A nanobody against methylmalonyl-CoA mutase

The binder covers a patch of bacterial methylmalonyl-CoA mutase where a largely nonpolar helix runs into a loop, flanked by aspartates and the chain's last helix.

Target: MGVSAVVAALRGRKAIVTKLGMDAHWRGAIVVANALRDAGMDVVYLGHTVAAELAAVAVQEDPVLVGLSTLSGNHLTECASVMAAFREAGLDDVVVVAGGTIPPADRAKLLALGVDQVFGVGSPLTSIVDEVAALVTSRTGTP

Starting nanobody: DVQLVESGGGLVQPGGSLRLSCAASESIVSRYNMAWYRQGPGEQRELVAVIMVSGTTHYADSVKGRFTISRDNAKNMVYLLMSNLRPEDTAVYYCNRGLRGPWGQGTQVTVSS

A model of the two together, with the target as the first chain:
């Protein structure tokens, strides 16, 4: 199975992309949302939200992927709240990825919360899309 | 529902080794990042090690260089090889796919002279 076949598995699948926290100005979130749309996903971009509202939207939309944009300083608390809200809502199978200005030392801490992958500043957009496609395929099996 | 069964714990002297195993009821080991956590007496559950779906591993600073996480996707098993054990490694050890429920019973590791 080639790289293009893995990315093709995203077609028609739903994603939510959102910023967390106050004044999160990471432009990468909307760039990632557009790249996922270009790969064929139905992307719901929430702009700025909090954990409880995000979980409610995820229950309604039933996405295979949620992308979190967060900033250093609040990233651990915000992601912990999201993962707790998802657990309470029964969203155990959703792939959750996080990006933004996340200190490298905190990567393992986010993974421990159940976040499936962490993308740092400078991650190539094609690598993000490829890794997301691989995670979704592994989580849900081939459509 | 997913069931997780930890085993391989026991009483061991300082400097000793143990290999913990985690059997999962379904093929989740290849689909999720898997992790070992531990909880000492009166403490909160803390991360020990993570193995990513990709195979990449991460370790808590307190165990780096002494513990090795691994898995066998075909057998749906996750392992933790613990070497050079210290009294502070005494805890109940759990595996899971993040802090998601449900949890297994864990396996007790006791390091004592």
């Amino acid at each position: 199975m080639g790289v293009s076949a893995v990315v093709a598995a995203l077609r028609g699948r739903k994603a939510i992309v959102t910023k967390l926290g106050m004044d999160a100005h990471w432009r990468g979130a909307i760039v990632v949302a557009n790249a996922l749309r270009d790969a064929g996903m139905d992307v719901v971009y929430l702009g700025h939200t909090v954990a409880a509202e995000l979980a409610a939207v995820a229950v309604q939309e039933d996405p295979v992927l949620v992308g979190l944009s967060t900033l250093s300083g609040n990233h651990l608390t915000e992601c912990a709240s999201v993962m707790a809200a998802f657990r309470e809502a029964g969203l155990d199978d959703v792939v959750v990825v996080a990006g933004g200005t996340i200190p490298p030392a905190d990567r393992a801490k986010l993974l421990a919360l159940g976040v499936d992958q962490v993308f740092g500043v400078g991650s190539p957009l094609t690598s993000i899309v490829d890794e997301v496609a691989a995670l979704v395929t592994s989580r849900t099996g081939t459509p | 529902d997913v069931q997780l069964v930890e085993s391989g714990g026991g009483l061991v002297q300082p400097g000793g080794s143990l290999r913990l195993s985690c059997a999962a009821s379904e093929s989740i080991v290849s689909r999720y990042n898997m992790a070992w956590y531990r909880q000492g007496p009166g403490e909160q559950r803390e991360l020990v090690a993570v193995i990513m779906v990709s195979g990449t591993t991460h370790y808590a600073d307190s165990v780096k260089g002494r513990f090795t996480i691994s898995r066998d996707n075909a057998k749906n098993m996750v392992y933790l090889l613990m070497s050079n054990l210290r009294p502070e490694d005494t805890a109940v050890y759990y595996c899971n796919r993040g802090l998601r429920g449900p949890w297994g019973q864990g396996t007790q590791v006791t390091v004592s002279s």

Numbering is sequential along each chain and follows no antibody scheme. Every structure and binding outcome here comes from computation, not experiment. Each design makes substitutions in the template, the best sequence so far.

1. Problem: The binder's R31, in CDR1, lies against the target's S138 and R139 and hydrogen-bonds to the R139 backbone. What does R31T do to affinity? Solution: It lowers predicted affinity. Threonine keeps the S138 contact and its own backbone bond to R139, but seems too short to make arginine's other contacts there.

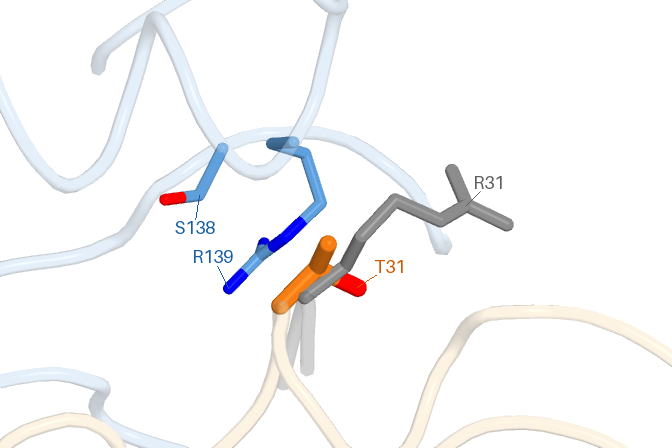
R31T beside the target's S138 and R139, with the old side chain gray, the new one orange and target residues blue. In every panel, a dashed line is a polar contact in that particular model; some don't hold up in repeat predictions, and the text doesn't count them.

2. Problem: H58 in CDR2 rests on the target's L111, and L99 in CDR3 on its L113. Suppose H58Y and L99G are introduced: what happens to binding? Solution: Predicted binding improves greatly, and this becomes the template. Y58 still covers L111, while G99 gives up L113. The binder's G98 and R100 gain hydrogen bonds to the backbone of target G114 and V94, respectively. Glycine may let CDR3 settle closer, though neither substitution is tested alone.

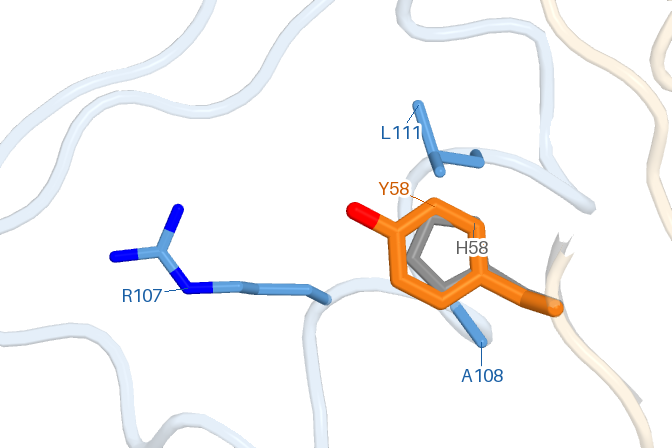
H58Y with the target's R107, A108 and L111.

3. Problem: N33 in CDR1 hydrogen-bonds to the target's D116 backbone. R100 in CDR3 forms a salt bridge with D116 and bonds to the backbone of target D92, V94 and G114. Does N33K with R100Y enhance affinity? Solution: No, predicted affinity is greatly diminished, and no reliable pose emerges. Tyrosine cannot form that salt bridge, but either substitution could be responsible.

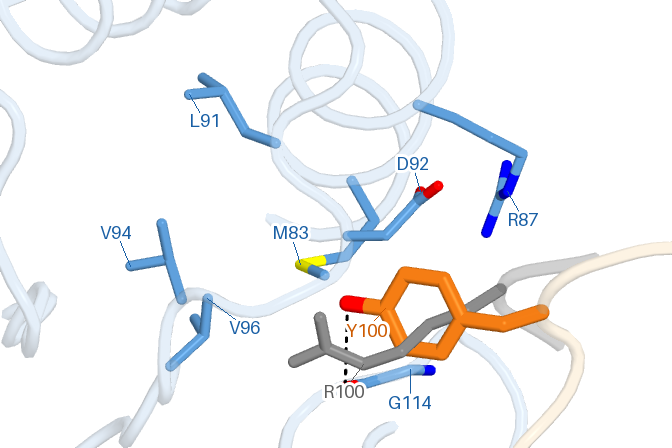
R100Y among the target's M83, R87, D92, V94 and G114.

4. Problem: Does R31W, replacing the arginine against the target's S138 and R139, strengthen or weaken the complex? Solution: It sharply weakens the modelled complex. Tryptophan touches S138 but loses the packing and hydrogen bonds with R139, suggesting that bulk cannot replace a flexible hydrogen-bond donor.

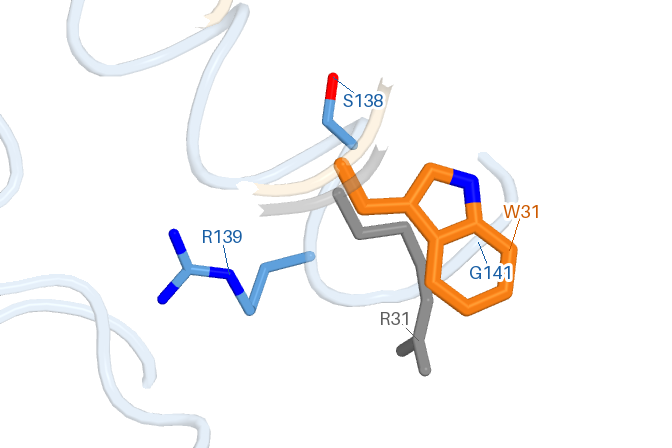
R31W near the target's S138, R139 and G141.

5. Problem: R31 and its neighbour Y32 both contact the target's R139, and Y32 hydrogen-bonds to its D93. Would R31D with Y32W help or hurt? Solution: The pair is predicted to hurt badly, leaving no dependable pose. Aspartate might seem a natural partner for R139, but it probably lacks arginine's reach and cannot donate the same hydrogen bond. Tryptophan's share is unknown.

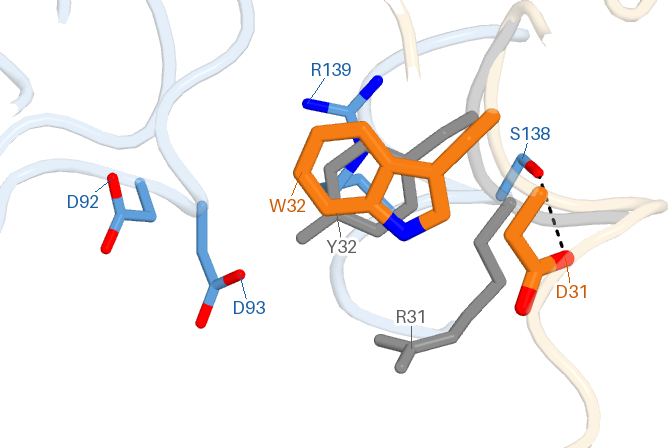
Y32W and R31D with the target's D92, D93, S138 and R139.

6. Problem: What verdict does N33M earn, replacing the asparagine bonded to the target's D116 backbone? Solution: Very unfavourable: predicted binding plunges, and the binder cannot be placed with confidence. Methionine is longer and has no amide, so this site likely needs a compact polar group.

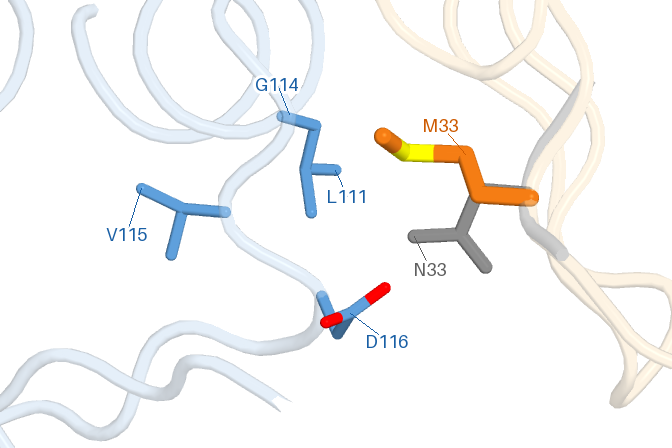
N33M laid onto the earlier design's pose, beside the target's L111, G114, V115 and D116.

7. Problem: R31 lies against the target's S138 and R139, while R97 in CDR3 only grazes its D92 and D93. What do R31F and R97V do to affinity? Solution: They lower predicted affinity steeply, with no trustworthy pose. Phenylalanine may repeat tryptophan's problem, and valine removes a positive charge near two aspartates.

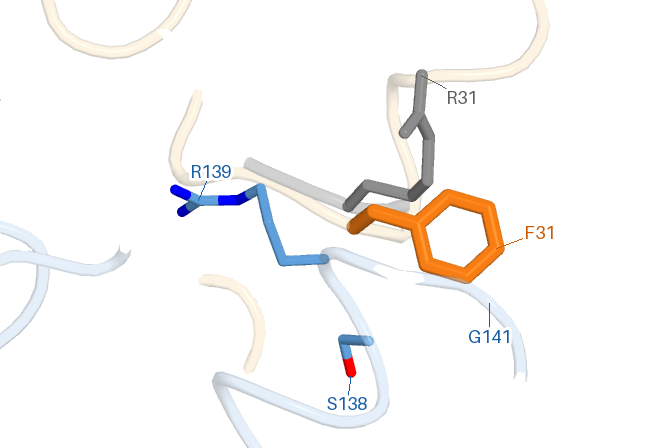
R31F laid onto the earlier design's pose, near the target's S138, R139 and G141.

8. Problem: S30 in CDR1 brushes the target's S138, and Y32 contacts its D93 and R139. Suppose S30N and Y32A are introduced: what happens? Solution: Binding is expected to weaken. N30 stays peripheral, while A32 loses D93 and scarcely reaches R139. The binder's R97 picks up bonds to D92 and D93, apparently too little to make up for the missing ring.

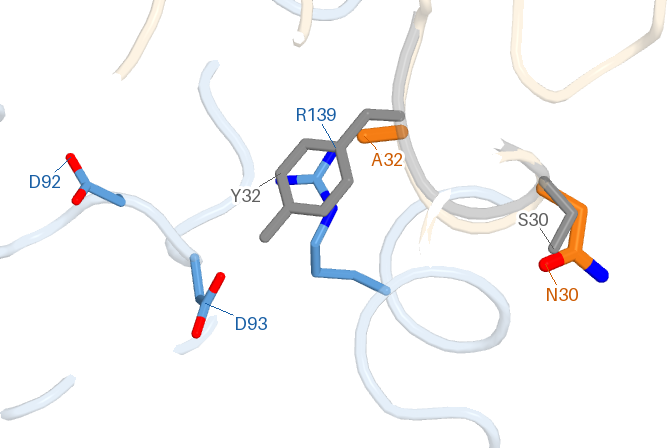
Y32A and S30N with the target's D92, D93 and R139.

9. Problem: Y32 sits between the target's D93 and R139, and M52 in CDR2 rests on its L111. Does Y32Q with M52I enhance affinity? Solution: No, predicted affinity is much diminished. Q32 keeps R139 but loses D93, and branched I52 hardly reaches L111. The binder's R31 also loses its hydrogen bonds with R139, so the disturbance seems to spread.

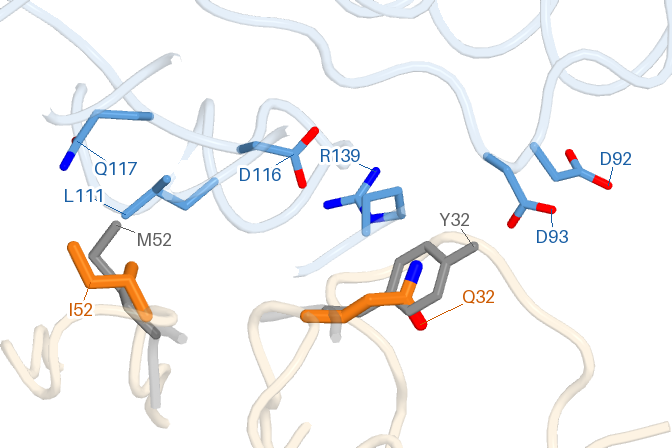
Y32Q and M52I with the target's D93, L111, Q117 and R139.

10. Problem: Does M52Q, replacing the methionine on the target's L111, strengthen or weaken the complex? Solution: It strengthens the modelled complex and becomes the template. Glutamine keeps the L111 contact and adds hydrogen bonds to target Q117 and the D116 backbone. Similar reach with a polar tip probably suits this edge of the nonpolar patch.

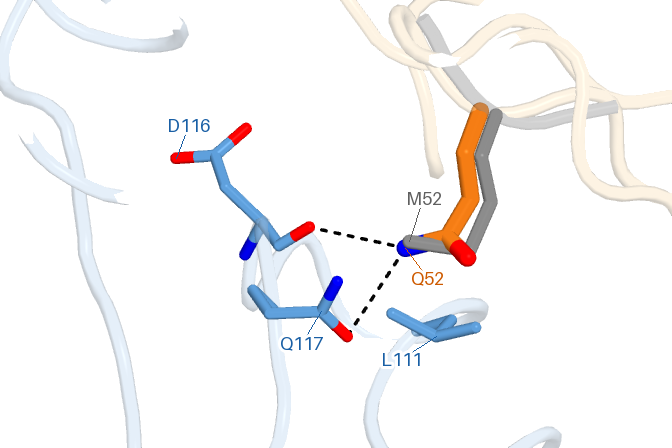
M52Q with the target's L111, D116 and Q117.

11. Problem: N33 bonds to the target's D116 backbone, and V53 in CDR2 touches its L135. Would N33P with V53I help or hurt? Solution: They hurt predicted binding severely. I53 keeps L135, but P33 meets D116 without a hydrogen bond. The binder's Q52 loses its D116 bond too, and R97 loses a salt bridge to target D92. Proline is the likelier cause, given the result for N33M.

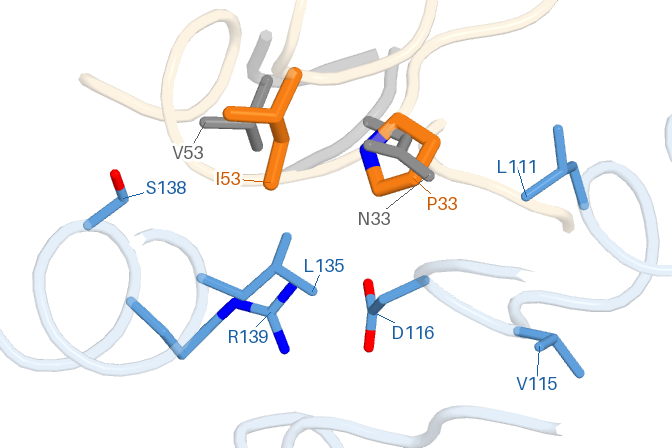
N33P and V53I with the target's L111, D116 and L135.

12. Problem: Y58 now lies against the target's R107 and L111. What is the verdict on Y58K? Solution: Strongly unfavourable: predicted binding collapses, and no credible pose remains. Lysine removes the flat ring from L111 and may be repelled by R107.

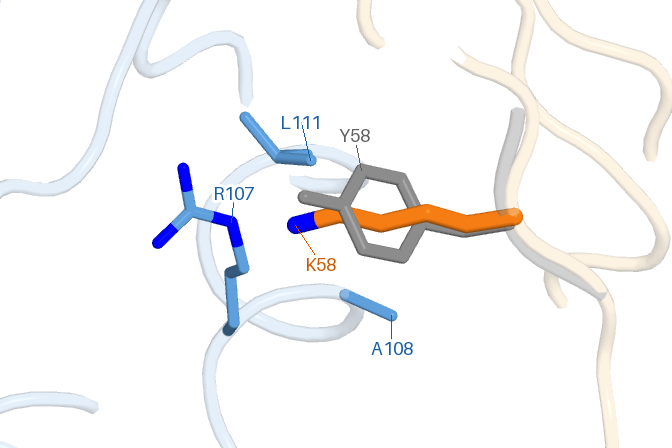
Y58K laid onto the earlier design's pose, beside the target's R107, A108 and L111.

13. Problem: S30 skims the target's S138, and Y32 contacts its D93 and R139. What do S30N and Y32H do to affinity? Solution: They leave predicted affinity about the same, and the template stays. Histidine preserves both of tyrosine's contacts, and the binder's R97 gains a salt bridge to D93. Since S30N is present here too, the loss in design 8 probably comes from alanine.

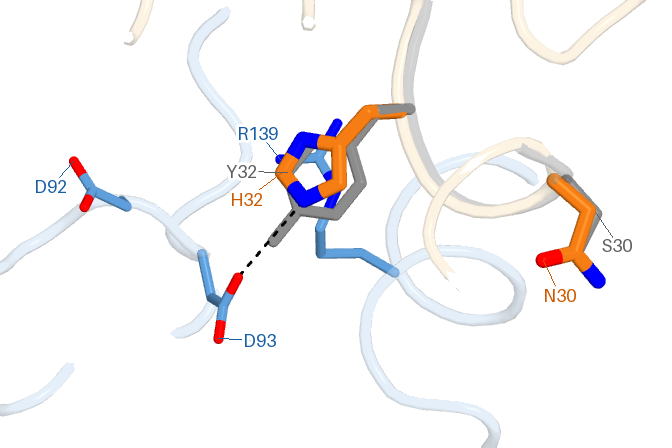
Y32H and S30N with the target's D92, D93 and R139.

14. Problem: Y32 hydrogen-bonds to the target's D93 and leans on its R139, while G98 in CDR3 pairs backbone to backbone with its G114. Suppose Y32F and G98S are introduced: what happens? Solution: Predicted binding improves, giving a new template. F32 contacts D93 and R139 without the hydrogen bond. S98 keeps G114 and adds a bond to the target's L111 backbone. The binder's R100 gains contact with target M83, while R97 loses its D92 salt bridge. Serine's new bond is a plausible cause, though the two changes are not separated.

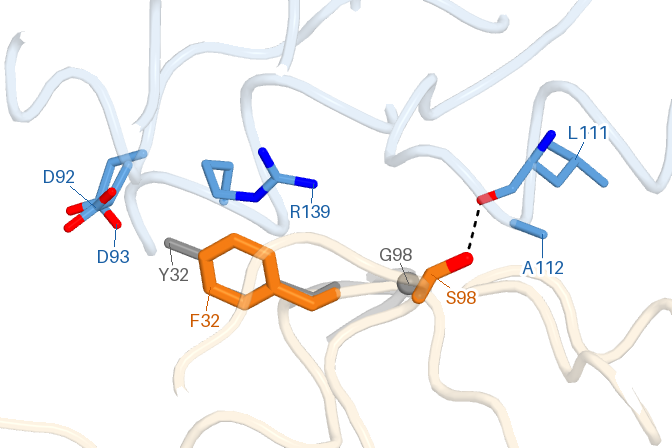
G98S and Y32F with the target's D93, L111, A112 and R139.

15. Problem: S98 bonds to the backbone of the target's L111 and G114. Does S98D enhance affinity? Solution: No, computed affinity is greatly diminished. Aspartate keeps the G114 bond but presses against L111 and G114 and loses the L111 bond. A larger, charged group probably fits poorly against backbone carbonyls.

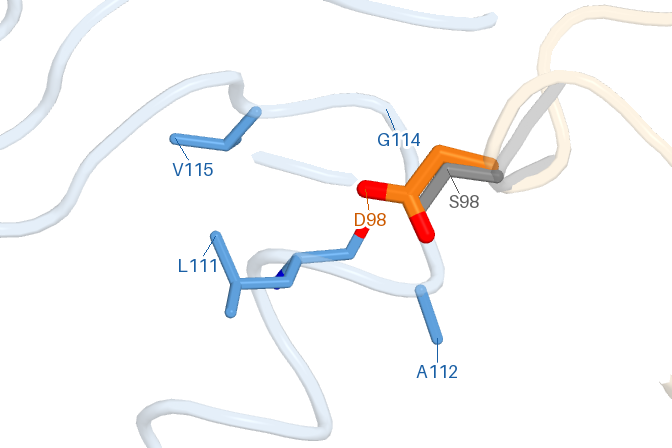
S98D with the target's L111, A112, G114 and V115.

16. Problem: R31 engages the target's S138 and R139, while Q52 rests on its L111 and bonds to its D116 backbone. Does R31K with Q52L strengthen or weaken the complex? Solution: The modelled complex weakens. K31 keeps only the contacts threonine kept, and L52 touches L111 without bonding to D116. The binder's Y58 also loses contact with target A108. Both substitutions remove hydrogen bonds, so either may contribute.

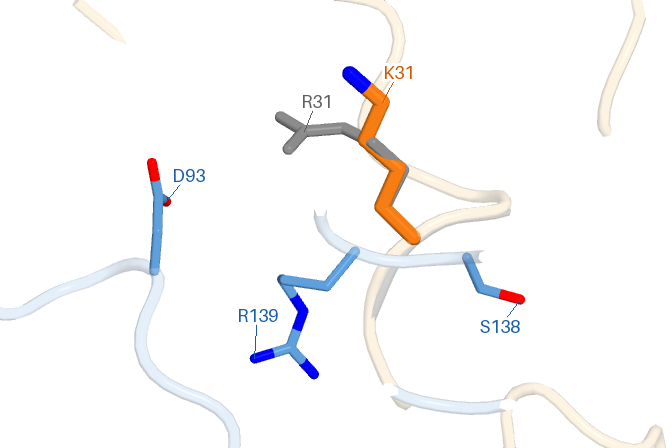
R31K with the target's D93, S138 and R139.

17. Problem: Would S98L, replacing the serine bonded to the target's L111 and G114, help or hurt? Solution: It hurts predicted binding heavily. Like aspartate, leucine keeps the G114 bond and loses the one to L111, and the binder's R100 leaves target M83. Glycine also lacks the L111 bond yet is tolerated, so size is probably part of the problem.

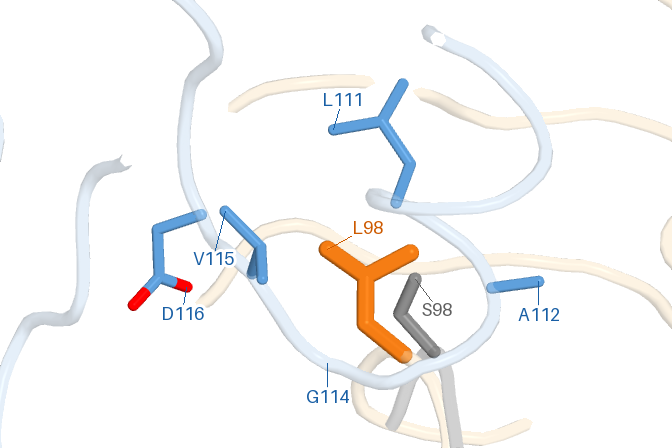
S98L with the target's L111, G114, V115 and D116.

The best overall is design 14, which carries Y32F, M52Q, H58Y, G98S and L99G. Its modelled interface is confident, and it is predicted to bind far better than the start.

Final nanobody: DVQLVESGGGLVQPGGSLRLSCAASESIVSRFNMAWYRQGPGEQRELVAVIQVSGTTYYADSVKGRFTISRDNAKNMVYLLMSNLRPEDTAVYYCNRSGRGPWGQGTQVTVSS

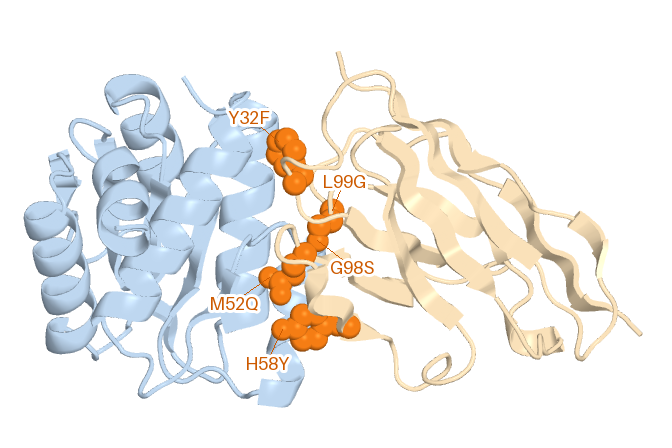
The whole final complex, with the target pale blue, the binder pale orange and side chains that differ from the start as orange spheres.

The predictions favor a binder that hydrogen-bonds to this target's exposed backbone. They favor arginine at binder position 31 for target R139, asparagine at 33 and glutamine at 52 for D116, and serine at 98 for L111 and G114, followed by glycine at 99. The binder's R100 ties target D92, V94, G114 and D116 together, though it is never changed alone.

Around those bonds, the predictions favor an aromatic ring at 32, between target D93 and R139, and tyrosine at 58 over L111. The binder's untested framework residues Y37 and L47 cover the same target helix at A108 and A112. The models argue against shortening R31 or making it aromatic, replacing the amide at 33, dropping the ring at 32, putting lysine at 58, or crowding position 98 with aspartate or leucine.